Designing a nanobody against an Aeromonas phage tail assembly protein

The target is a phage tail assembly protein from Aeromonas, and the sequence used here may be just one domain of it. The binder is a nanobody, a single antibody domain of 112 residues.

Target sequence: MEQPSITLTTPIQRGEQVYTELTLTKPAKVAQLRGINTVELLNLNVDALIKFIPRVSTPSLTEQEVGNLDPADLLQAGMVIIGFFIKPEVAFLPA

Starting nanobody: EVQLVESGGGLVQAGGSLRLSCVASGITYKLFRMAWYRQPPGNERDWVATIDSDSTYYADSVKGRFTVSRDNAKNTLYLQMNSLEPEDTATYYCWDWISQIWGQGTLVTVSS

Folding the sequences together gives this model.
């Protein structure tokens, strides 16, 4: 099964390792949401995203690394995450 | 910049088939959730079908007649429309969840 991934505008460097892609995995368990304000997460709240992305990303980012992402990359990751919680058969109407 | 371009619309007789395509360009992510919507003349835009990874979902009015699929190597979404009816007449729009953008639309007209 192909997982959603984001190409990072600003790669993450860990020493000599450079990560240009961030893969996001749907949380399988409610425990992975513990401590997360889900309303704020669904509204793309930056603090909520900083706390949650480490739990679902590959590579597993630190909160500091999430905080240093290009804002466009953060928001794209946030859209993927919102999609994990909104069922695909729910109709989406344009604003 | 992300763009979605639909094609494959046209005039077809009832009972016929069409295949629509939607090519995504300017993306920096793997396609995740994409959908087809349609807007019949003088009406609101209605959901038709969604593809999410390898799972597909359909509005009741098209189930069994329409098939959504995707070629991720080409960043292309497809809608195979069989057993077309005059009520299927609409402008068909492609939609991408991550970018939250719409395509320009492709017109499908089904005549008796």
């Amino acid at each position: 099964m192909e997982q959603p991934s984001i190409t990072l505008t600003t790669p993450i460097q860990r020493g000599e390792q450079v990560y240009t892609e961030l893969t996001l995995t749907k949380p399988a368990k409610v425990a992975q949401l513990r401590g997360i304000n889900t309303v704020e997460l669904l509204n793309l709240n930056v603090d909520a995203l900083i706390k949650f992305i480490p739990r679902v990303s590959t590579p597993s980012l630190t909160e500091q690394e999430v905080g240093n992402l290009d804002p466009a990359d953060l928001l794209q990751a946030g859209m993927v995450i919102i999609g994990f919680f909104i069922k695909p058969e729910v109709a989406f109407l344009p604003a | 910049e992300v763009q979605l371009v639909e094609s494959g619309g046209g005039l077809v007789q009832a009972g016929g088939s069409l295949r629509l395509s939607c090519v995504a360009s300017g993306i920096t992510y793997k396609l995740f959730r994409m959908a087809w919507y349609r807007q019949p003349p003088g009406n609101e835009r209605d959901w038709v079908a969604t593809i999410d990874s390898d799972s597909t979902y359909y509005a009741d009015s098209v189930k069994g007649r329409f098939t959504v699929s995707r070629d991720n190597a080409k960043n292309t979404l497809y809608l195979q429309m069989n057993s077309l009816e005059p009520e299927d007449t609409a402008t068909y729009y492609c939609w991408d969840w991550i970018s939250q953008i719409w395509g320009q639309g492709t017109l499908v007209t089904v005549s008796s």

Residues are numbered sequentially along each chain, without an antibody numbering scheme. Every structure and every effect on binding described here is computed rather than measured.

The site includes the target's N-terminal loop and strand (Met1 to Thr7), a helix carrying Gln76, Met79, Val80, Ile82, Gly83 and Phe84, and the loop that follows, from Ile86 onward. In the starting model, the nanobody's CDR1 runs along the strand and reaches the helix and loop. CDR2 meets the target's Pro88, and CDR3 lies mainly against the helix. Each trial alters the running best, which at first is the starting nanobody.

Trial 1. Tyr57 to His, in CDR2, has no appreciable predicted effect on binding. Tyrosine rests against the target's Pro88 and Glu89, while the smaller histidine reaches only Pro88. The binder's Asp52 also leaves that proline. Flat rings stack well on proline, so histidine may preserve the useful part of the contact. The running best is unchanged.

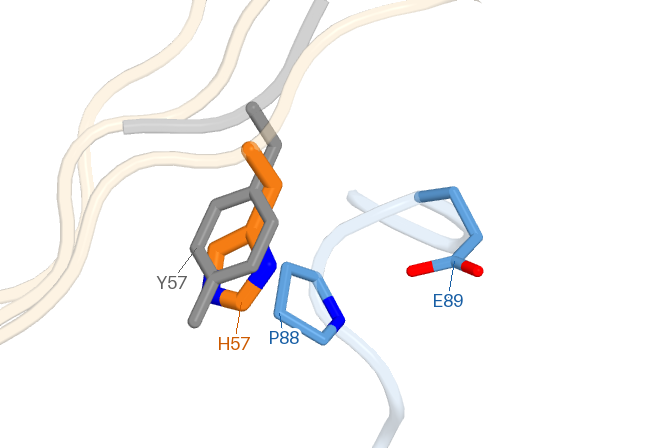
Tyr57 to His beside target Pro88 and Glu89, with the old side chain gray, the new one orange and the target's residues blue. These views use one predicted model apiece and draw its polar contacts as dashes; some don't hold up in repeat predictions, and the text doesn't count them.

Trial 2. With Trp97 to Phe and Ile98 to Leu, both in CDR3, the model points to impaired binding. Trp97 lies against the target's Met79, Ile82, Gly83, Ile86 and Phe92, and hydrogen-bonds to the Met79 backbone. Phenylalanine, smaller and lacking a ring NH, loses that bond and the Ile86 contact. Leu98 keeps target Val80 but trades Gln76 for Met79. A poorer fit on the helix is a plausible cause, though the two substitutions cannot be separated. Neither is kept.

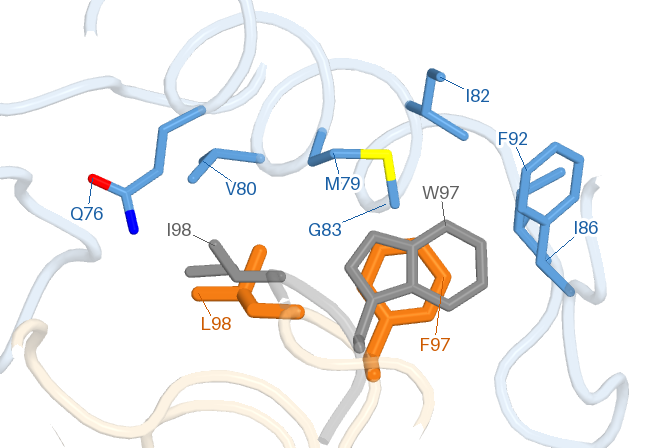
Trp97 to Phe and Ile98 to Leu, with target Gln76, Met79, Val80, Ile82, Gly83, Ile86 and Phe92.

Trial 3. According to the prediction, the Asp54 to Tyr variant binds far better than the running best. In CDR2, aspartate only grazes the target's Met1, whereas tyrosine settles against Lys26 and Phe84. Nearby, the binder's Ile51 gains contact with Met1, and its Ser53 hydrogen-bonds to the backbone of target Glu2. An aromatic ring suits both a phenylalanine and the hydrocarbon stem of a lysine. Removing a negative charge near Glu2 could also contribute. This variant becomes the running best.

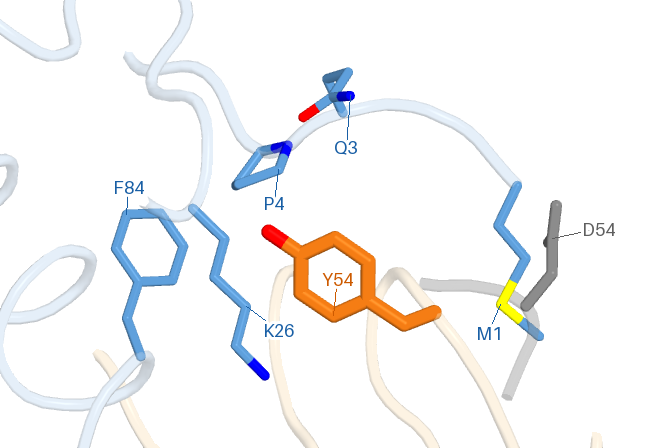
Asp54 to Tyr near target Met1, Gln3, Pro4, Lys26 and Phe84, with the old binder laid onto the new pose.

Trial 4. Arg33 to Pro, in CDR1, is predicted to be highly unfavorable. Arginine hydrogen-bonds to the backbone of the target's Gly83 and Ile86 and lies against Gly83 and Pro88. Its long, positively charged side chain suits the exposed carbonyl oxygens where a helix ends. Proline cannot donate such bonds and may also strain the binder's backbone. The variant has no reliable placement on the target, and Arg33 stays.

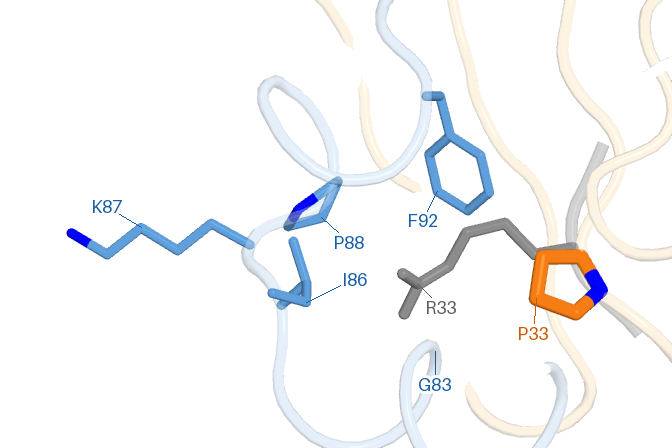
Arg33 to Pro, with target Gly83, Ile86, Lys87, Pro88 and Phe92.

Trial 5. For Arg33 to Asn, the model indicates severely impaired binding. Asparagine retains a hydrogen bond to the backbone of target Gly83, but loses the bond to Ile86 and the packing on Gly83 and Pro88. The salt bridge from binder Lys30 to target Glu2 also disappears. A short, neutral donor apparently cannot replace arginine's reach and charge, and the substitution is dropped.

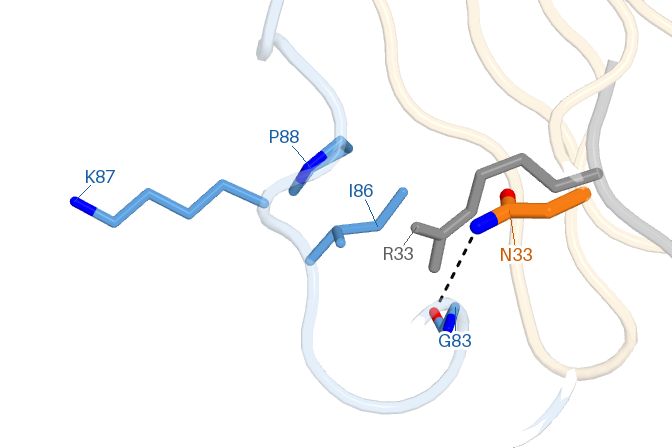
Arg33 to Asn, with target Gly83, Ile86, Lys87 and Pro88.

Trial 6. The Tyr57 to Phe variant is predicted to bind worse than the running best. Either ring touches the target's Pro88. The losses appear far away in CDR1, where Thr28 gives up its backbone pairing with target Thr7, Tyr29 leaves Ile6, and Lys30 loses its salt bridge to Glu2. The local contacts do not explain why removing a hydroxyl does this. Tyr57 is retained.

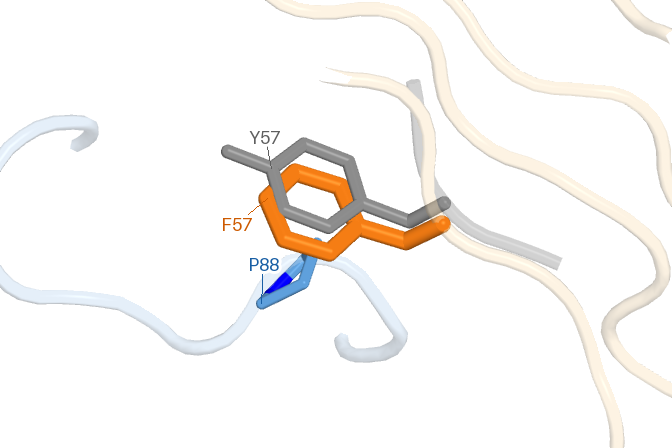
Tyr57 to Phe beside target Pro88.

Trial 7. Tyr29 to Thr in CDR1, together with Thr50 to Ser in CDR2, is computed to be unfavorable. Tyr29 spans the target's strand and helix, touching Ile6 and Gln76, but threonine reaches only Ile6. Ser50, like threonine before it, contacts target Pro88 and hydrogen-bonds to its backbone. The binder's Phe32 and Ile98 also lose helix contacts. This suggests that shortening residue 29 loosens the fit, although neither substitution is tested alone. Both are discarded.

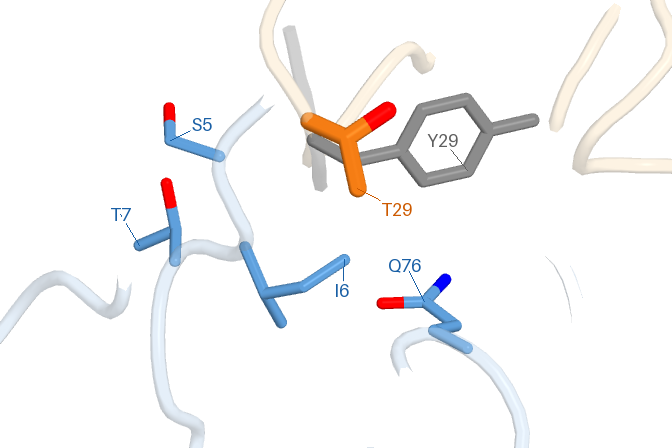
Tyr29 to Thr, with target Ser5, Ile6, Thr7 and Gln76.

Trial 8. The model gives improved binding for Phe32 to Val in CDR1 combined with Trp95 to Gln at the base of CDR3. Phe32 presses against the target's Pro4, Val80, Gly83 and Phe84, while valine only brushes Pro4 and Val80. Gln95 keeps tryptophan's contact with target Ala91 and adds a hydrogen bond to its backbone. The binder's Leu31 now meets Glu2 and Gln3, and Arg33 gains a bond to the Lys87 backbone, although the Lys30 salt bridge to Glu2 is lost. Smaller side chains may let their neighbors settle more favorably, but the credit belongs to the pair. Both enter the running best.

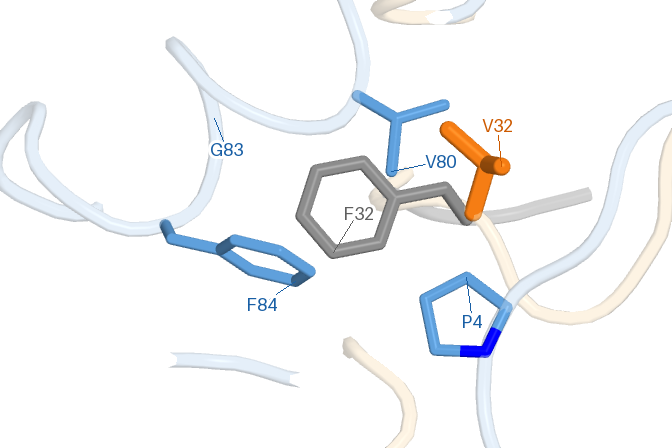
Phe32 to Val, with target Pro4, Val80, Gly83 and Phe84.

Trial 9. By prediction, the Arg33 to Ser variant binds far worse than the running best. Arginine now hydrogen-bonds to the backbone of the target's Ile86, Lys87 and Val90 while resting on Pro88. Serine is presumably too short to span this loop, and the model finds no convincing arrangement for the complex. Arginine is kept.

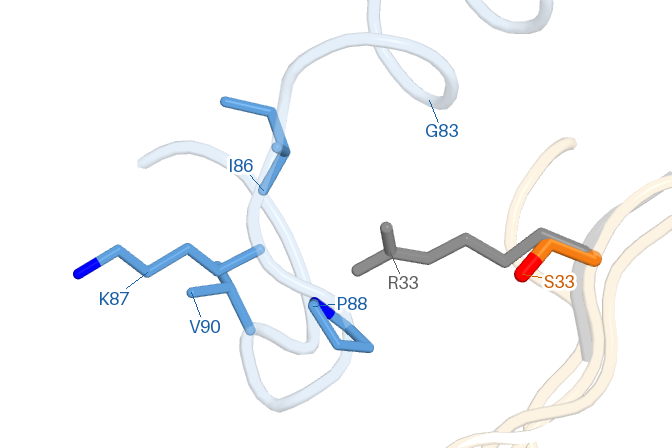
Arg33 to Ser near target Gly83, Ile86, Lys87, Pro88 and Val90, with the variant laid onto the earlier design's pose.

Trial 10. Tyr54 to Arg with Ile98 to Leu is unfavorable in the prediction. Tyr54 lies against the target's Gln3, Lys26 and Phe84, hydrogen-bonding to Gln3 and the Lys26 backbone. Arginine contacts only Met1, perhaps because its positive charge is unwelcome beside Lys26. Leu98 keeps target Gln76 and Val80 but loses Met79. Leucine here has now appeared in two weaker predictions, each with a partner substitution, so its own effect is uncertain. The running best stands.

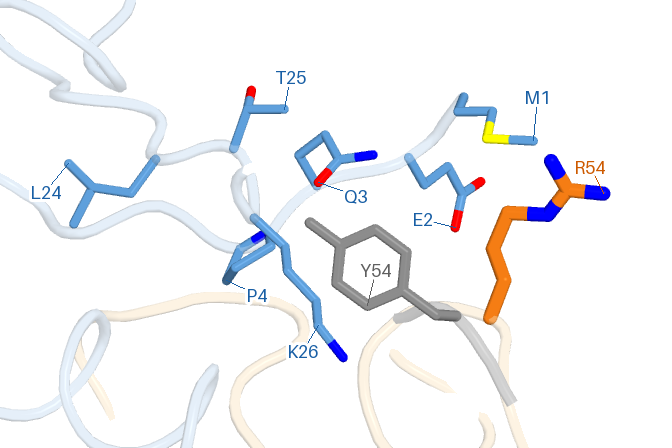
Tyr54 to Arg, with target Met1 to Pro4 and Leu24 to Lys26.

Trial 11. Modelling Ile98 to Val gives improved binding. Both side chains touch the target's Gln76, Met79 and Val80, and neighboring Trp97 actually loses a contact with Ala91, so the contacts do not account for the gain. Valine keeps isoleucine's branching next to the backbone with one carbon fewer, which may fit the helix surface more easily. Val98 joins the running best.

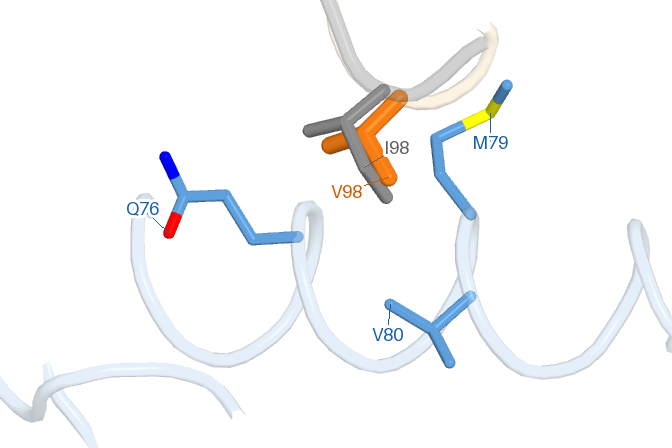
Ile98 to Val against target Gln76, Met79 and Val80.

Trial 12. The Arg33 to Gly variant is expected to bind far worse than the running best. Arginine at this stage hydrogen-bonds to the backbone of the target's Gly83, Ile86, Lys87 and Val90 and contacts Pro88. Glycine has no side chain to offer, and the variant cannot be positioned with confidence. Since proline, asparagine and serine fare similarly, the likely common cause is the loss of a long, charged donor. Arg33 remains.

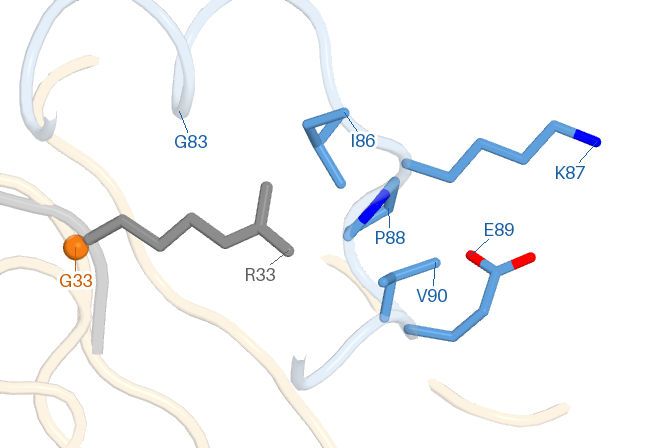
Arg33 to Gly near target Gly83 and Ile86 to Val90, with the variant laid onto the earlier design's pose.

Trial 13. Leu31 to Asn in CDR1, paired with Tyr54 to Asn, has essentially no predicted effect. Leu31 contacts the target's Glu2, Gln3 and Pro4. Asparagine gives up Pro4 but hydrogen-bonds to the Gln3 backbone. Asn54 loses tyrosine's interactions with Gln3, Lys26 and Phe84, and only skims Met1 and Glu2. The new bond may offset that loss, or much of the gain in trial 3 may come from removing aspartate's charge. The pair is not carried forward.

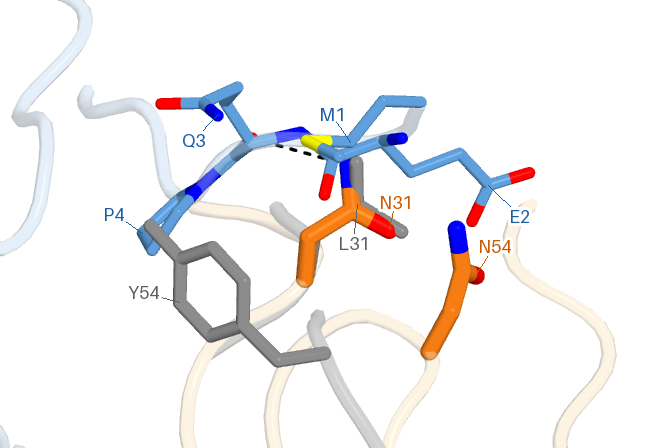
Tyr54 to Asn and Leu31 to Asn near target Met1, Glu2, Gln3 and Pro4, with the old binder laid onto the new pose.

Trial 14. For Leu31 to Tyr, the model shows binding practically unaltered. Tyrosine keeps the target's Glu2 and Gln3 but not Pro4, and the binder's Tyr54 no longer packs against Gln3. Meanwhile, binder Arg33 picks up packing on Ile86 and Trp97 on Ala91. The target's N-terminal loop seems able to accommodate a ring without rewarding it. Leu31 stays.

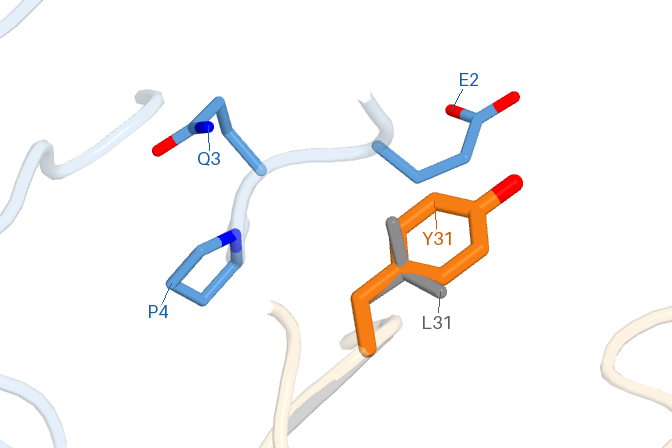
Leu31 to Tyr, with target Glu2, Gln3 and Pro4.

Trial 15. According to the prediction, the variant with Ser53 to Leu and Tyr57 to Ile, both in CDR2, binds far worse than the running best. Serine sits lightly beside the target's Met1 to Pro4, whereas leucine presses on Glu2 and Gln3. Ile57 still touches target Pro88, but without a flat ring. The binder also loses Arg33's bond to the Val90 backbone, framework Trp47's bond to the Pro88 backbone, and Leu31's contact with Pro4. Crowding at 53, a poorer shape at 57, or both may shift the binder. Neither is adopted.

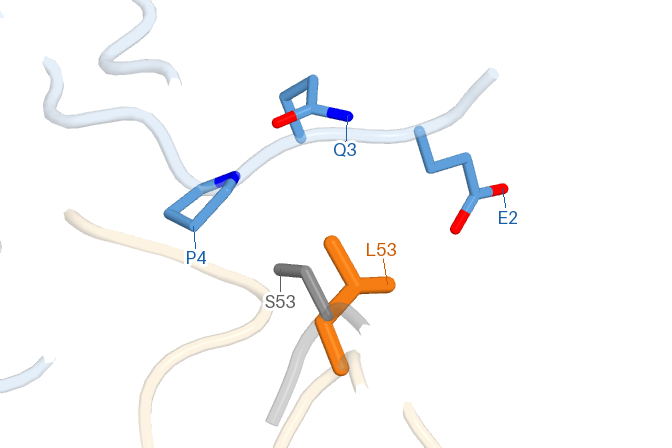
Ser53 to Leu, with target Glu2, Gln3 and Pro4.

Trial 16. Leu31 to Phe is computed to have no real effect. Like tyrosine, phenylalanine contacts the target's Glu2 and Gln3 and loses Pro4, while binder Tyr54 again loses its packing on Gln3. The similar results suggest that neither the ring nor the hydroxyl adds much here. The running best is unchanged.

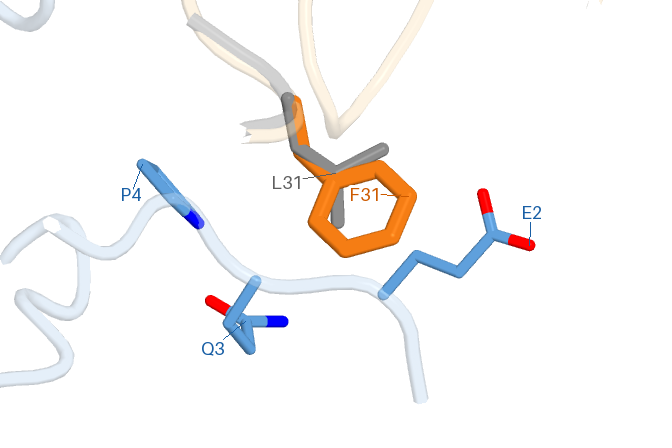
Leu31 to Phe, with target Glu2, Gln3 and Pro4.

Trial 17. With Trp97 to Thr, the model indicates greatly impaired binding. Tryptophan covers the target's Met79, Ile82, Gly83, Ile86 and Phe92 and hydrogen-bonds to the Met79 backbone. Threonine probably leaves most of this hydrophobic patch uncovered, and no dependable model of the complex emerges. This substitution isolates position 97 and supports its need for a large side chain. Trp97 is retained.

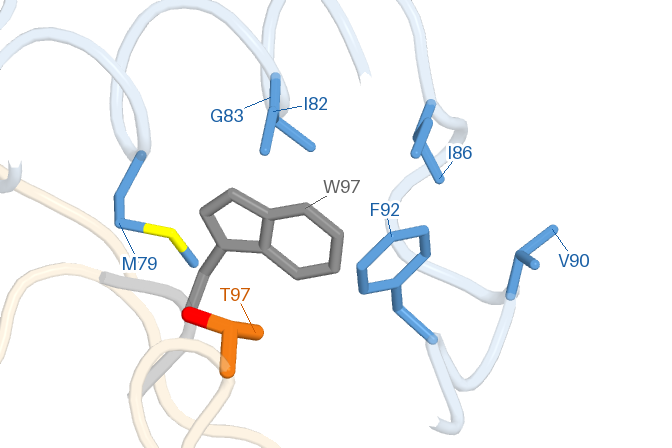
Trp97 to Thr, with target Met79, Ile82, Gly83, Ile86, Val90 and Phe92.

The overall best is the design from trial 11, carrying Phe32 to Val, Asp54 to Tyr, Trp95 to Gln and Ile98 to Val. It is predicted to bind far better than the starting nanobody, and its interface is modelled with confidence.

Final nanobody: EVQLVESGGGLVQAGGSLRLSCVASGITYKLVRMAWYRQPPGNERDWVATIDSYSTYYADSVKGRFTVSRDNAKNTLYLQMNSLEPEDTATYYCQDWVSQIWGQGTLVTVSS

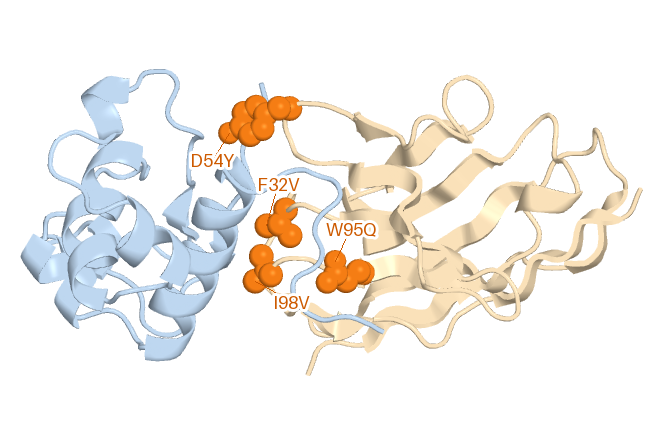
The whole final complex, with the target pale blue, the binder pale orange and the side chains that differ from the start as orange spheres.

What does this target want from a binder? Above all, the predictions favor arginine at binder position 33, bonding to the target's backbone from Gly83 to Val90, and tryptophan at 97, covering the hydrophobic patch from Met79 to Phe92. Around these anchors, binder Thr28 and Lys30 pair with the target's strand, Tyr29 links strand and helix, and Trp47, Thr50 and Tyr57 gather around Pro88.

The predictions also favor compact valine at 98 against the helix, and Val32 together with Gln95. At 54, tyrosine is much preferred to aspartate, while neutral asparagine is tolerated alongside Asn31. Position 57 does best with a ring bearing a polar group, tyrosine or histidine, and position 31 accepts leucine or an aromatic side chain. They argue against shortening Arg33 or Trp97, placing aspartate at 54 or putting phenylalanine at 57. Arginine at 54, leucine at 53 or 98, isoleucine at 57 and threonine at 29 also call for caution, though each is seen only alongside another substitution.